# Antibody Fv mutations at the surface of Paenibacillus MutT

A proline set within a run of aspartates marked the site studied here on the Paenibacillus protein annotated as DNA mismatch repair protein MutT. The binder was an antibody Fv. All structures were computed, and every statement about binding came from prediction rather than measurement.

Target sequence: MNKWTGCAAVCMNELHELLMVRARGIDGWLVPSGSLEVNETTEECCIRETREETGYEVEIVKQLYLKQKTTSTGIEIRTFYYEVKLVGGKVNIDDPDKDIYSVAWFSIDELNKITYAYEEDKDFLIEHVKKNQ

Starting Fv: VH: EVQLQESGPSLVKPSQTLSLTCSVTGDSVTRNGWSWIRKFPGNKLEYMGYIYYDGRTVYHPSLKSRISITRDTSKNQYYLQLNSVTTEDTATYYCARRSLYYWGQGTSVTVSS VL: DIVLTQSPATLSVTPGDSVSLSCRASQSVLRGTHWYQQKSHESPRLLIKYSKVLESGIPSRFSGSGSGTDFTLSINSVETEDFGMYFCQQKFSSPWTFGGGTKLEIK

Numbering was sequential along each chain, not by an antibody convention. Antibody residues are marked heavy or light, and unmarked residues belong to the target.

In the starting model, heavy CDR-H3 lay against the proline, P96, and its neighbours D97 and K98. CDR-H2 met E37, V38 and a charged helical face bearing R48, R51 and E52. The light chain covered a hydrophobic patch of W4, I75 and I77 and also reached R24 and D99. Each step mutated the current lead, initially the starting Fv, and was compared with it.

## Step 1: heavy Y101→R + light K49→D

What heavy Y101→R + light K49→D did, basically, was boost predicted binding. Heavy Y101 in CDR-H3 had rested against K98. The arginine instead formed a salt bridge with D99 and hydrogen bonds to the backbone of P96 and D97, although it lay near R24.

Light K49, a framework residue, had paired with D99 while sitting close to the like charge of R24. Aspartate reversed that arrangement, and light E55 also gained a salt bridge to R24. The mutations plausibly complemented each other, one taking over D99 as the other turned to R24. Both were carried forward.

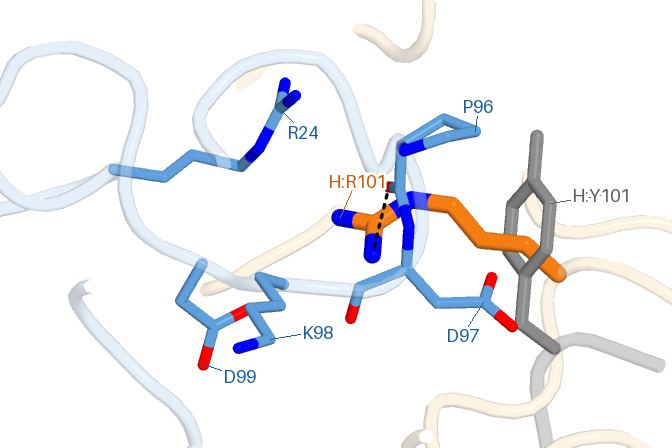
Heavy Y101→R is shown with R24 and P96 to D99, with the old side chain in gray, the new one in orange and target residues in blue. Throughout, dashed lines are the polar contacts of just the one model drawn; the discussion ignores those that don't recur across predictions.

## Step 2: heavy Y53→I + heavy R56→Y + light S28→W

Heavy Y53→I + heavy R56→Y + light S28→W seemed to diminish predicted affinity sharply. In the current lead, heavy Y53 in CDR-H2 lay along R48, R51 and E52, and heavy R56 paired with E40. Light S28 in CDR-L1 touched I75 and hydrogen-bonded to the T73 backbone. The variant could not be placed reliably, so its contacts were unknown. Lost polar interactions or the bulk of tryptophan could have been responsible. None of the mutations was kept.

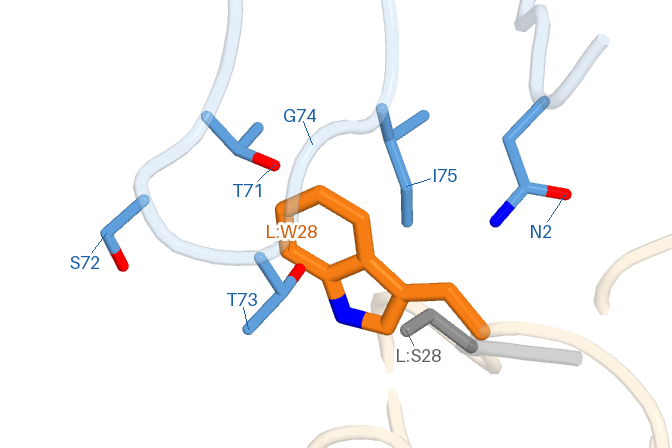
Light S28→W is shown with N2 and T71 to I75, with the variant laid onto the earlier design's pose.

## Step 3: light Q27→I + light E55→D + light F92→L

Light Q27→I + light E55→D + light F92→L greatly weakened computed affinity for the target. Light Q27 had hydrogen-bonded to N2, light E55 had paired with R24, and light F92 in CDR-L3 had covered W4 and I75. Isoleucine has no polar side-chain group, aspartate has a shorter reach, and leucine offers less surface. With no dependable model of the complex, these remained possible explanations only, and the current lead stood.

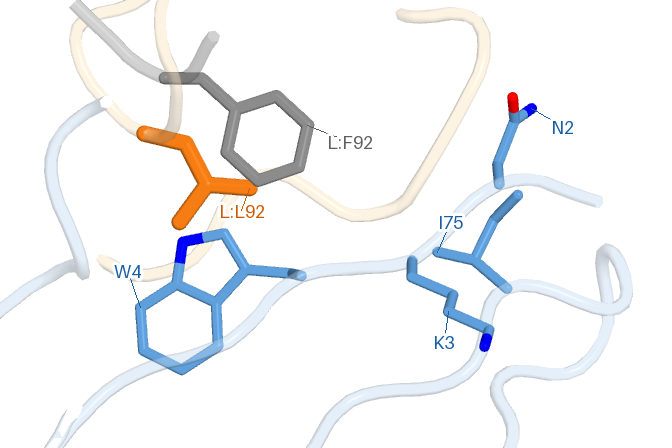
Light F92→L is shown with N2, K3, W4 and I75.

## Step 4: light S28→R

According to the model, light S28→R likely diminished binding. Arginine retained the serine's hydrogen bond to the T73 backbone and its contact with I75, and added packing against T73. Light Y50 also gained contact with G25. These contacts did not explain the decline, although a long, charged side chain may have been poorly suited to the edge of a hydrophobic patch. Serine was retained.

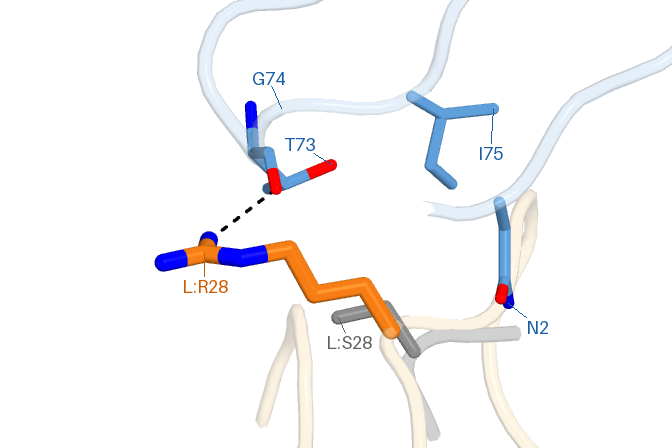
Light S28→R is shown with N2, T73, G74 and I75.

## Step 5: heavy S99→P + light F92→L

The effect of heavy S99→P + light F92→L was a large reduction in predicted binding. Heavy S99 in CDR-H3 had hydrogen-bonded to D97, and light F92 had lain against W4 and I75. No trustworthy pose emerged. Proline cannot donate a hydrogen bond and might have distorted the loop. However, light F92→L had also been part of the decline in step 3, so either mutation could have contributed. Both were dropped.

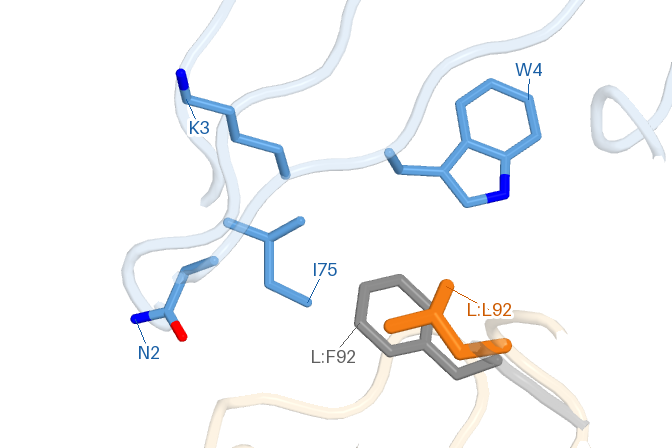
Light F92→L is shown beside W4 and I75, along with N2 and K3.

## Step 6: heavy N32→G + heavy Y52→Q + heavy R98→K

Heavy N32→G + heavy Y52→Q + heavy R98→K appeared to enhance predicted affinity. Glycine in CDR-H1 gave up the hydrogen bond from heavy N32 to D95. Heavy Y52 had packed against and hydrogen-bonded to R48, whereas glutamine bonded to E37 and E52. Heavy K98 preserved the arginine's salt bridge to E37, though near the positive R48.

Elsewhere, heavy Y50 packed against E37 and heavy Y102 bonded to the P96 backbone, while light Y50 lost its packing on D99. Polar groups gathering around E37 may have helped, but no mutation was tested alone. All three entered the current lead.

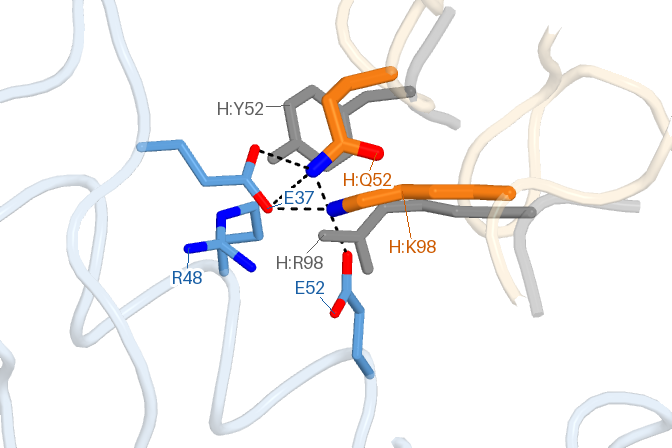
Heavy Y52→Q and heavy R98→K are shown with E37, R48 and E52.

## Step 7: heavy S99→I + light S28→N

Heavy S99→I + light S28→N markedly weakened modelled affinity. Isoleucine lost the serine's hydrogen bond to D97 and only grazed D97 and D99. Nearby, heavy R101 shifted its backbone hydrogen bond from D97 to P96, and heavy Y102 lost its bond to P96. Light N28 still met T73 and I75 but lacked the main-chain hydrogen bond that light S28 had made to N2. A nonpolar side chain among aspartates was a plausible liability, though the asparagine may have shared the cost. Neither was kept.

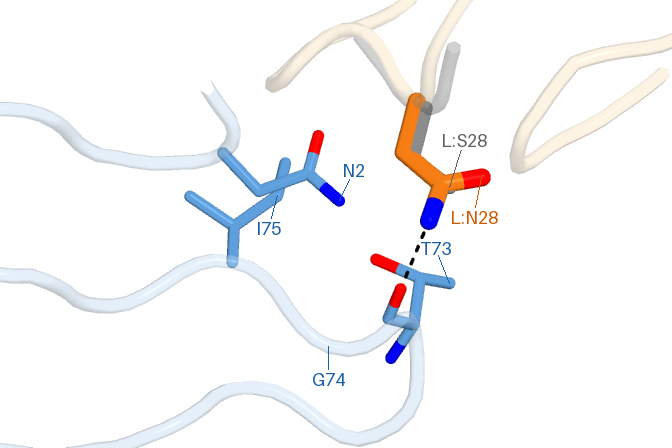
Light S28→N is shown with N2, T73, G74 and I75.

## Step 8: heavy T57→S + light F92→M + light S94→Y

By the model's account, heavy T57→S + light F92→M + light S94→Y likely enhanced binding. In CDR-L3, light S94 had scarcely reached V38, and the larger tyrosine packed against it. Light M92 held the phenylalanine's contact with I75 but not, in this model, with W4. Heavy S57 lost the threonine's backbone hydrogen bond to N39, heavy Q52 released E52, and heavy R56 released E40.

Better coverage of the nonpolar V38 may have outweighed these losses, although that contribution was not isolated. The three mutations were carried forward.

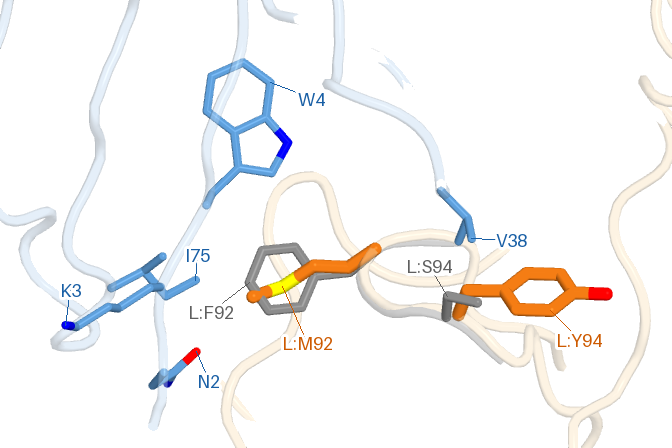
Light F92→M and light S94→Y are shown with N2, K3, W4, V38 and I75.

## Step 9: heavy Y53→D + heavy V58→I

What heavy Y53→D + heavy V58→I did was reduce predicted binding. Aspartate gained a salt bridge to R51, but it gave up the tyrosine's packing along R48 and R51 and brought negative charge close to E52. Heavy I58 contacted V38 much as valine had, while light M92 lost contact with I75. On this face of mixed charge, a broad ring may have been worth more than an ion pair. The current lead was unchanged.

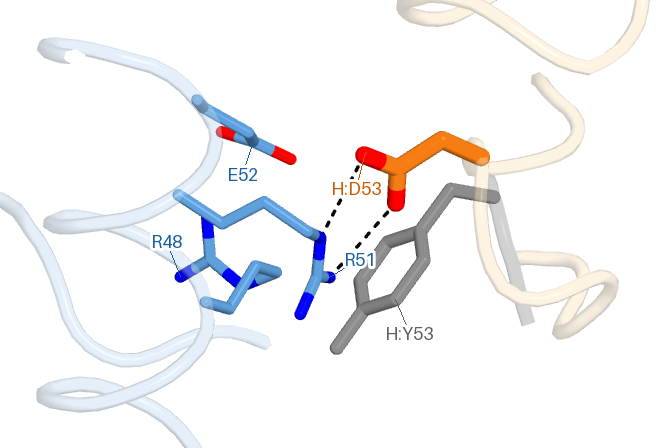
Heavy Y53→D is shown with R48, R51 and E52.

## Step 10: heavy Q52→E + light V29→D + light M92→H

Heavy Q52→E + light V29→D + light M92→H seemed to cut computed affinity severely. Heavy Q52 had hydrogen-bonded to E37, light V29 had brushed I75, and light M92 had packed against I75. The variant's position on the target was uncertain. On chemical grounds, glutamate would have replaced a hydrogen-bond donor with a charge repelled by E37, and the other mutations would have put polar groups beside a hydrophobic patch. The set was discarded.

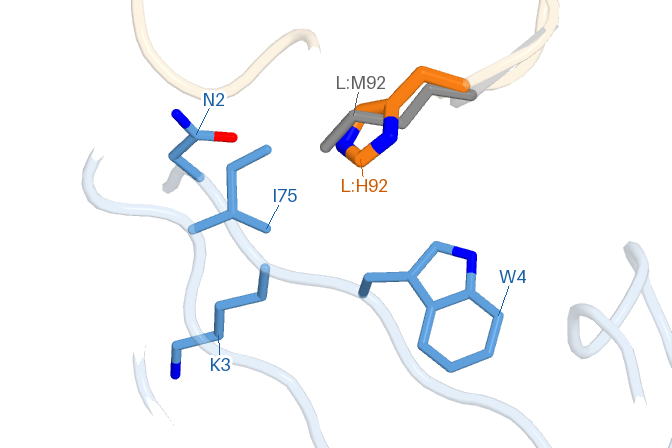
Light M92→H is shown with N2, K3, W4 and I75, with the variant laid onto the earlier design's pose.

## Step 11: light S28→G

Light S28→G left predicted affinity for the target about as it was. Glycine lost the hydrogen bond to the T73 backbone and only skimmed N2 and I75. The serine's contacts therefore appeared dispensable. Since arginine alone had been detrimental, and tryptophan and asparagine had occurred in much poorer variants, small size probably mattered more here than the hydrogen bond. The current lead kept serine.

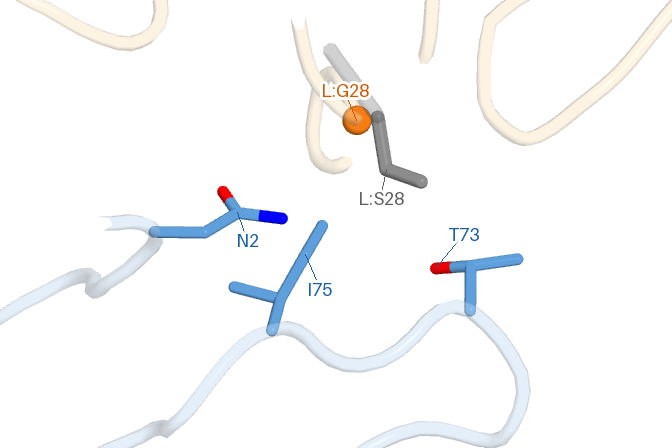
Light S28→G is shown with N2, T73 and I75.

## Step 12: heavy S99→K

The model indicated that heavy S99→K likely enhanced binding. Lysine gave up the serine's hydrogen bond to D97 but still packed against that residue, and it reached D99 to form a salt bridge. Heavy R97 gained contact with P96 as heavy V2 lost it, and light S28 packed against T73.

This gain could be assigned to a single mutation. A flexible, positive side chain presumably complemented the acidic loop, consistent with the poor results of variants carrying proline or isoleucine here. Lysine was carried forward.

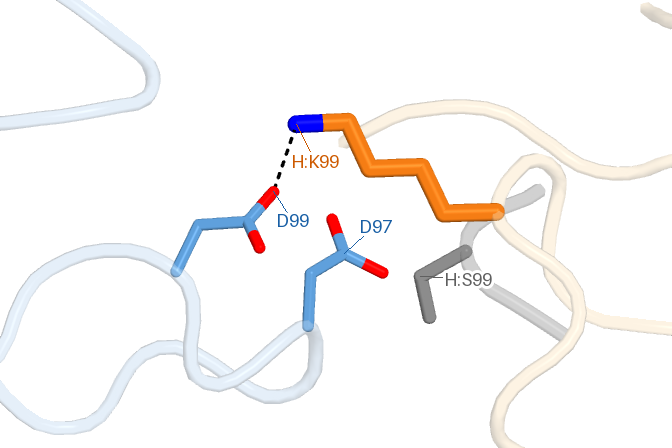
Heavy S99→K is shown with D97 and D99.

## Step 13: heavy Y102→R + light R31→S

The result of heavy Y102→R + light R31→S was a steep fall in predicted binding. Heavy Y102 had lain against P96, while light R31 in CDR-L1 had hydrogen-bonded to the R24 backbone and packed against I26. Neither replacement kept a stable contact with the target. New interactions, including a salt bridge from heavy K98 to E52, evidently did not compensate. Adding positive charge near the acidic loop was thus not sufficient in itself, and both mutations were dropped.

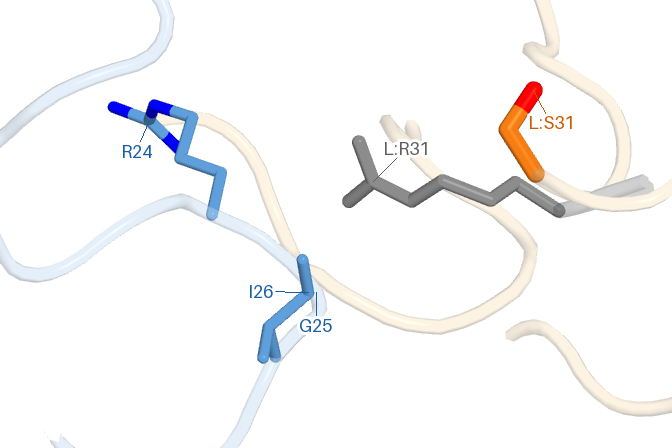
Light R31→S is shown with R24, G25 and I26.

## Step 14: heavy Y53→S + heavy R101→S + light M92→F

Heavy Y53→S + heavy R101→S + light M92→F appeared to diminish modelled affinity. Heavy S53 hardly reached R48 and R51, which the tyrosine had covered. Heavy S101 hydrogen-bonded to D97 but lost the arginine's packing against D97 and K98. Light F92 contacted W4 and I75, as methionine did in the current lead's latest model. The shortened heavy side chains were therefore the likelier cause, and nothing was carried forward.

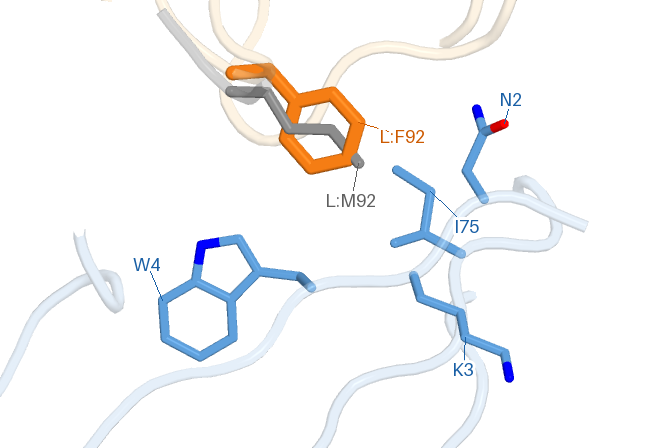
Light M92→F is shown with N2, K3, W4 and I75.

## Step 15: light Y50→F + light Y94→I

Light Y50→F + light Y94→I weakened predicted affinity for the target. In CDR-L2, phenylalanine still lay against R24 but had no hydroxyl to maintain the hydrogen bond to D99. Light I94 touched V38 as the tyrosine had, and heavy R31 lost its bond to the D94 backbone. The missing hydrogen bonds offered the simplest explanation, although a poorer fit on V38 was also possible. Both tyrosines were retained.

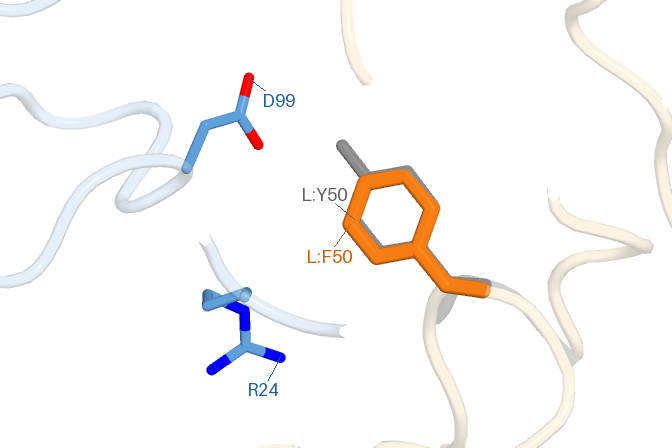
Light Y50→F is shown with R24 and D99.

## Step 16: heavy R31→I + heavy Y50→D + light Y50→F

In the model, heavy R31→I + heavy Y50→D + light Y50→F likely diminished binding by a wide margin. Heavy R31 had bonded to the D94 backbone and packed against P96, and heavy Y50 had hydrogen-bonded to E37. Neither replacement held a steady contact, and aspartate was presumably unwelcome near E37. Light F50 lost the bond to D99 and made only marginal contact with R24. Each mutation removed a hydrogen-bond donor, which may explain the size of the decline. The current lead stood.

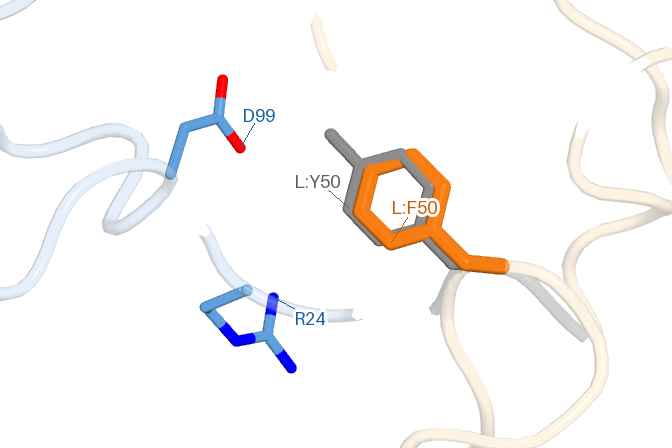
Light Y50→F is shown between R24 and D99.

## The final design

The best design overall came from step 12. Its interface was modelled with confidence, and it was predicted to bind far better than the starting Fv. It carried heavy N32→G + Y52→Q + T57→S + R98→K + S99→K + Y101→R and light K49→D + F92→M + S94→Y.

Final Fv: VH: EVQLQESGPSLVKPSQTLSLTCSVTGDSVTRGGWSWIRKFPGNKLEYMGYIQYDGRSVYHPSLKSRISITRDTSKNQYYLQLNSVTTEDTATYYCARKKLRYWGQGTSVTVSS VL: DIVLTQSPATLSVTPGDSVSLSCRASQSVLRGTHWYQQKSHESPRLLIDYSKVLESGIPSRFSGSGSGTDFTLSINSVETEDFGMYFCQQKMSYPWTFGGGTKLEIK

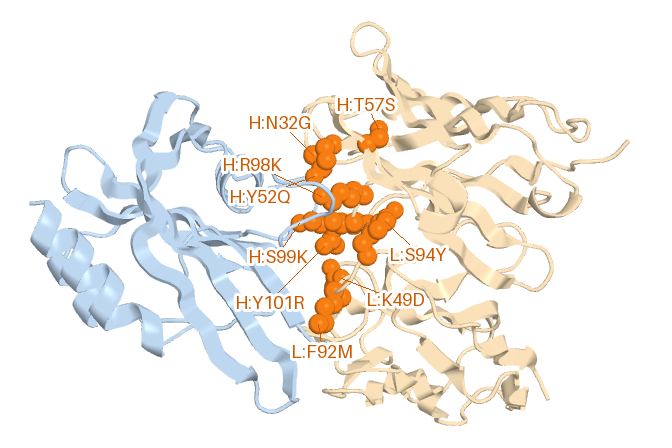
The whole final complex is shown with the target in pale blue, the binder in pale orange and side chains that differ from the start as orange spheres.

## What the target asked of a binder

Along the acidic loop from D94 to D99, the predictions favored long, positive side chains at heavy 31, 97, 99 and 101, with heavy Y102 against P96. The lysine at heavy 99 had the most direct support, since most other preferences were inferred from combined mutations. Neighbouring R24 was matched by acidic light D49 and E55, with light R31 on its backbone and light Y50 spanning R24 and D99.

Around E37, the predictions favored the hydrogen-bond donors heavy Y50, Q52 and K98. Heavy Y53 supplied a broad ring along R48 and R51, and heavy R56 paired with E44. Nonpolar surfaces suited nonpolar partners: light L30 and M92 on the W4 and I75 patch, and heavy V58 and light Y94 on V38. Light 28 was best left small.

The predictions disfavored variants with acids near E37, polar residues at light 29 and 92, leucine at light 92, or proline or isoleucine at heavy 99. They also disfavored those with a larger residue at light 28, a smaller one at heavy 53, or no hydroxyl at light 50.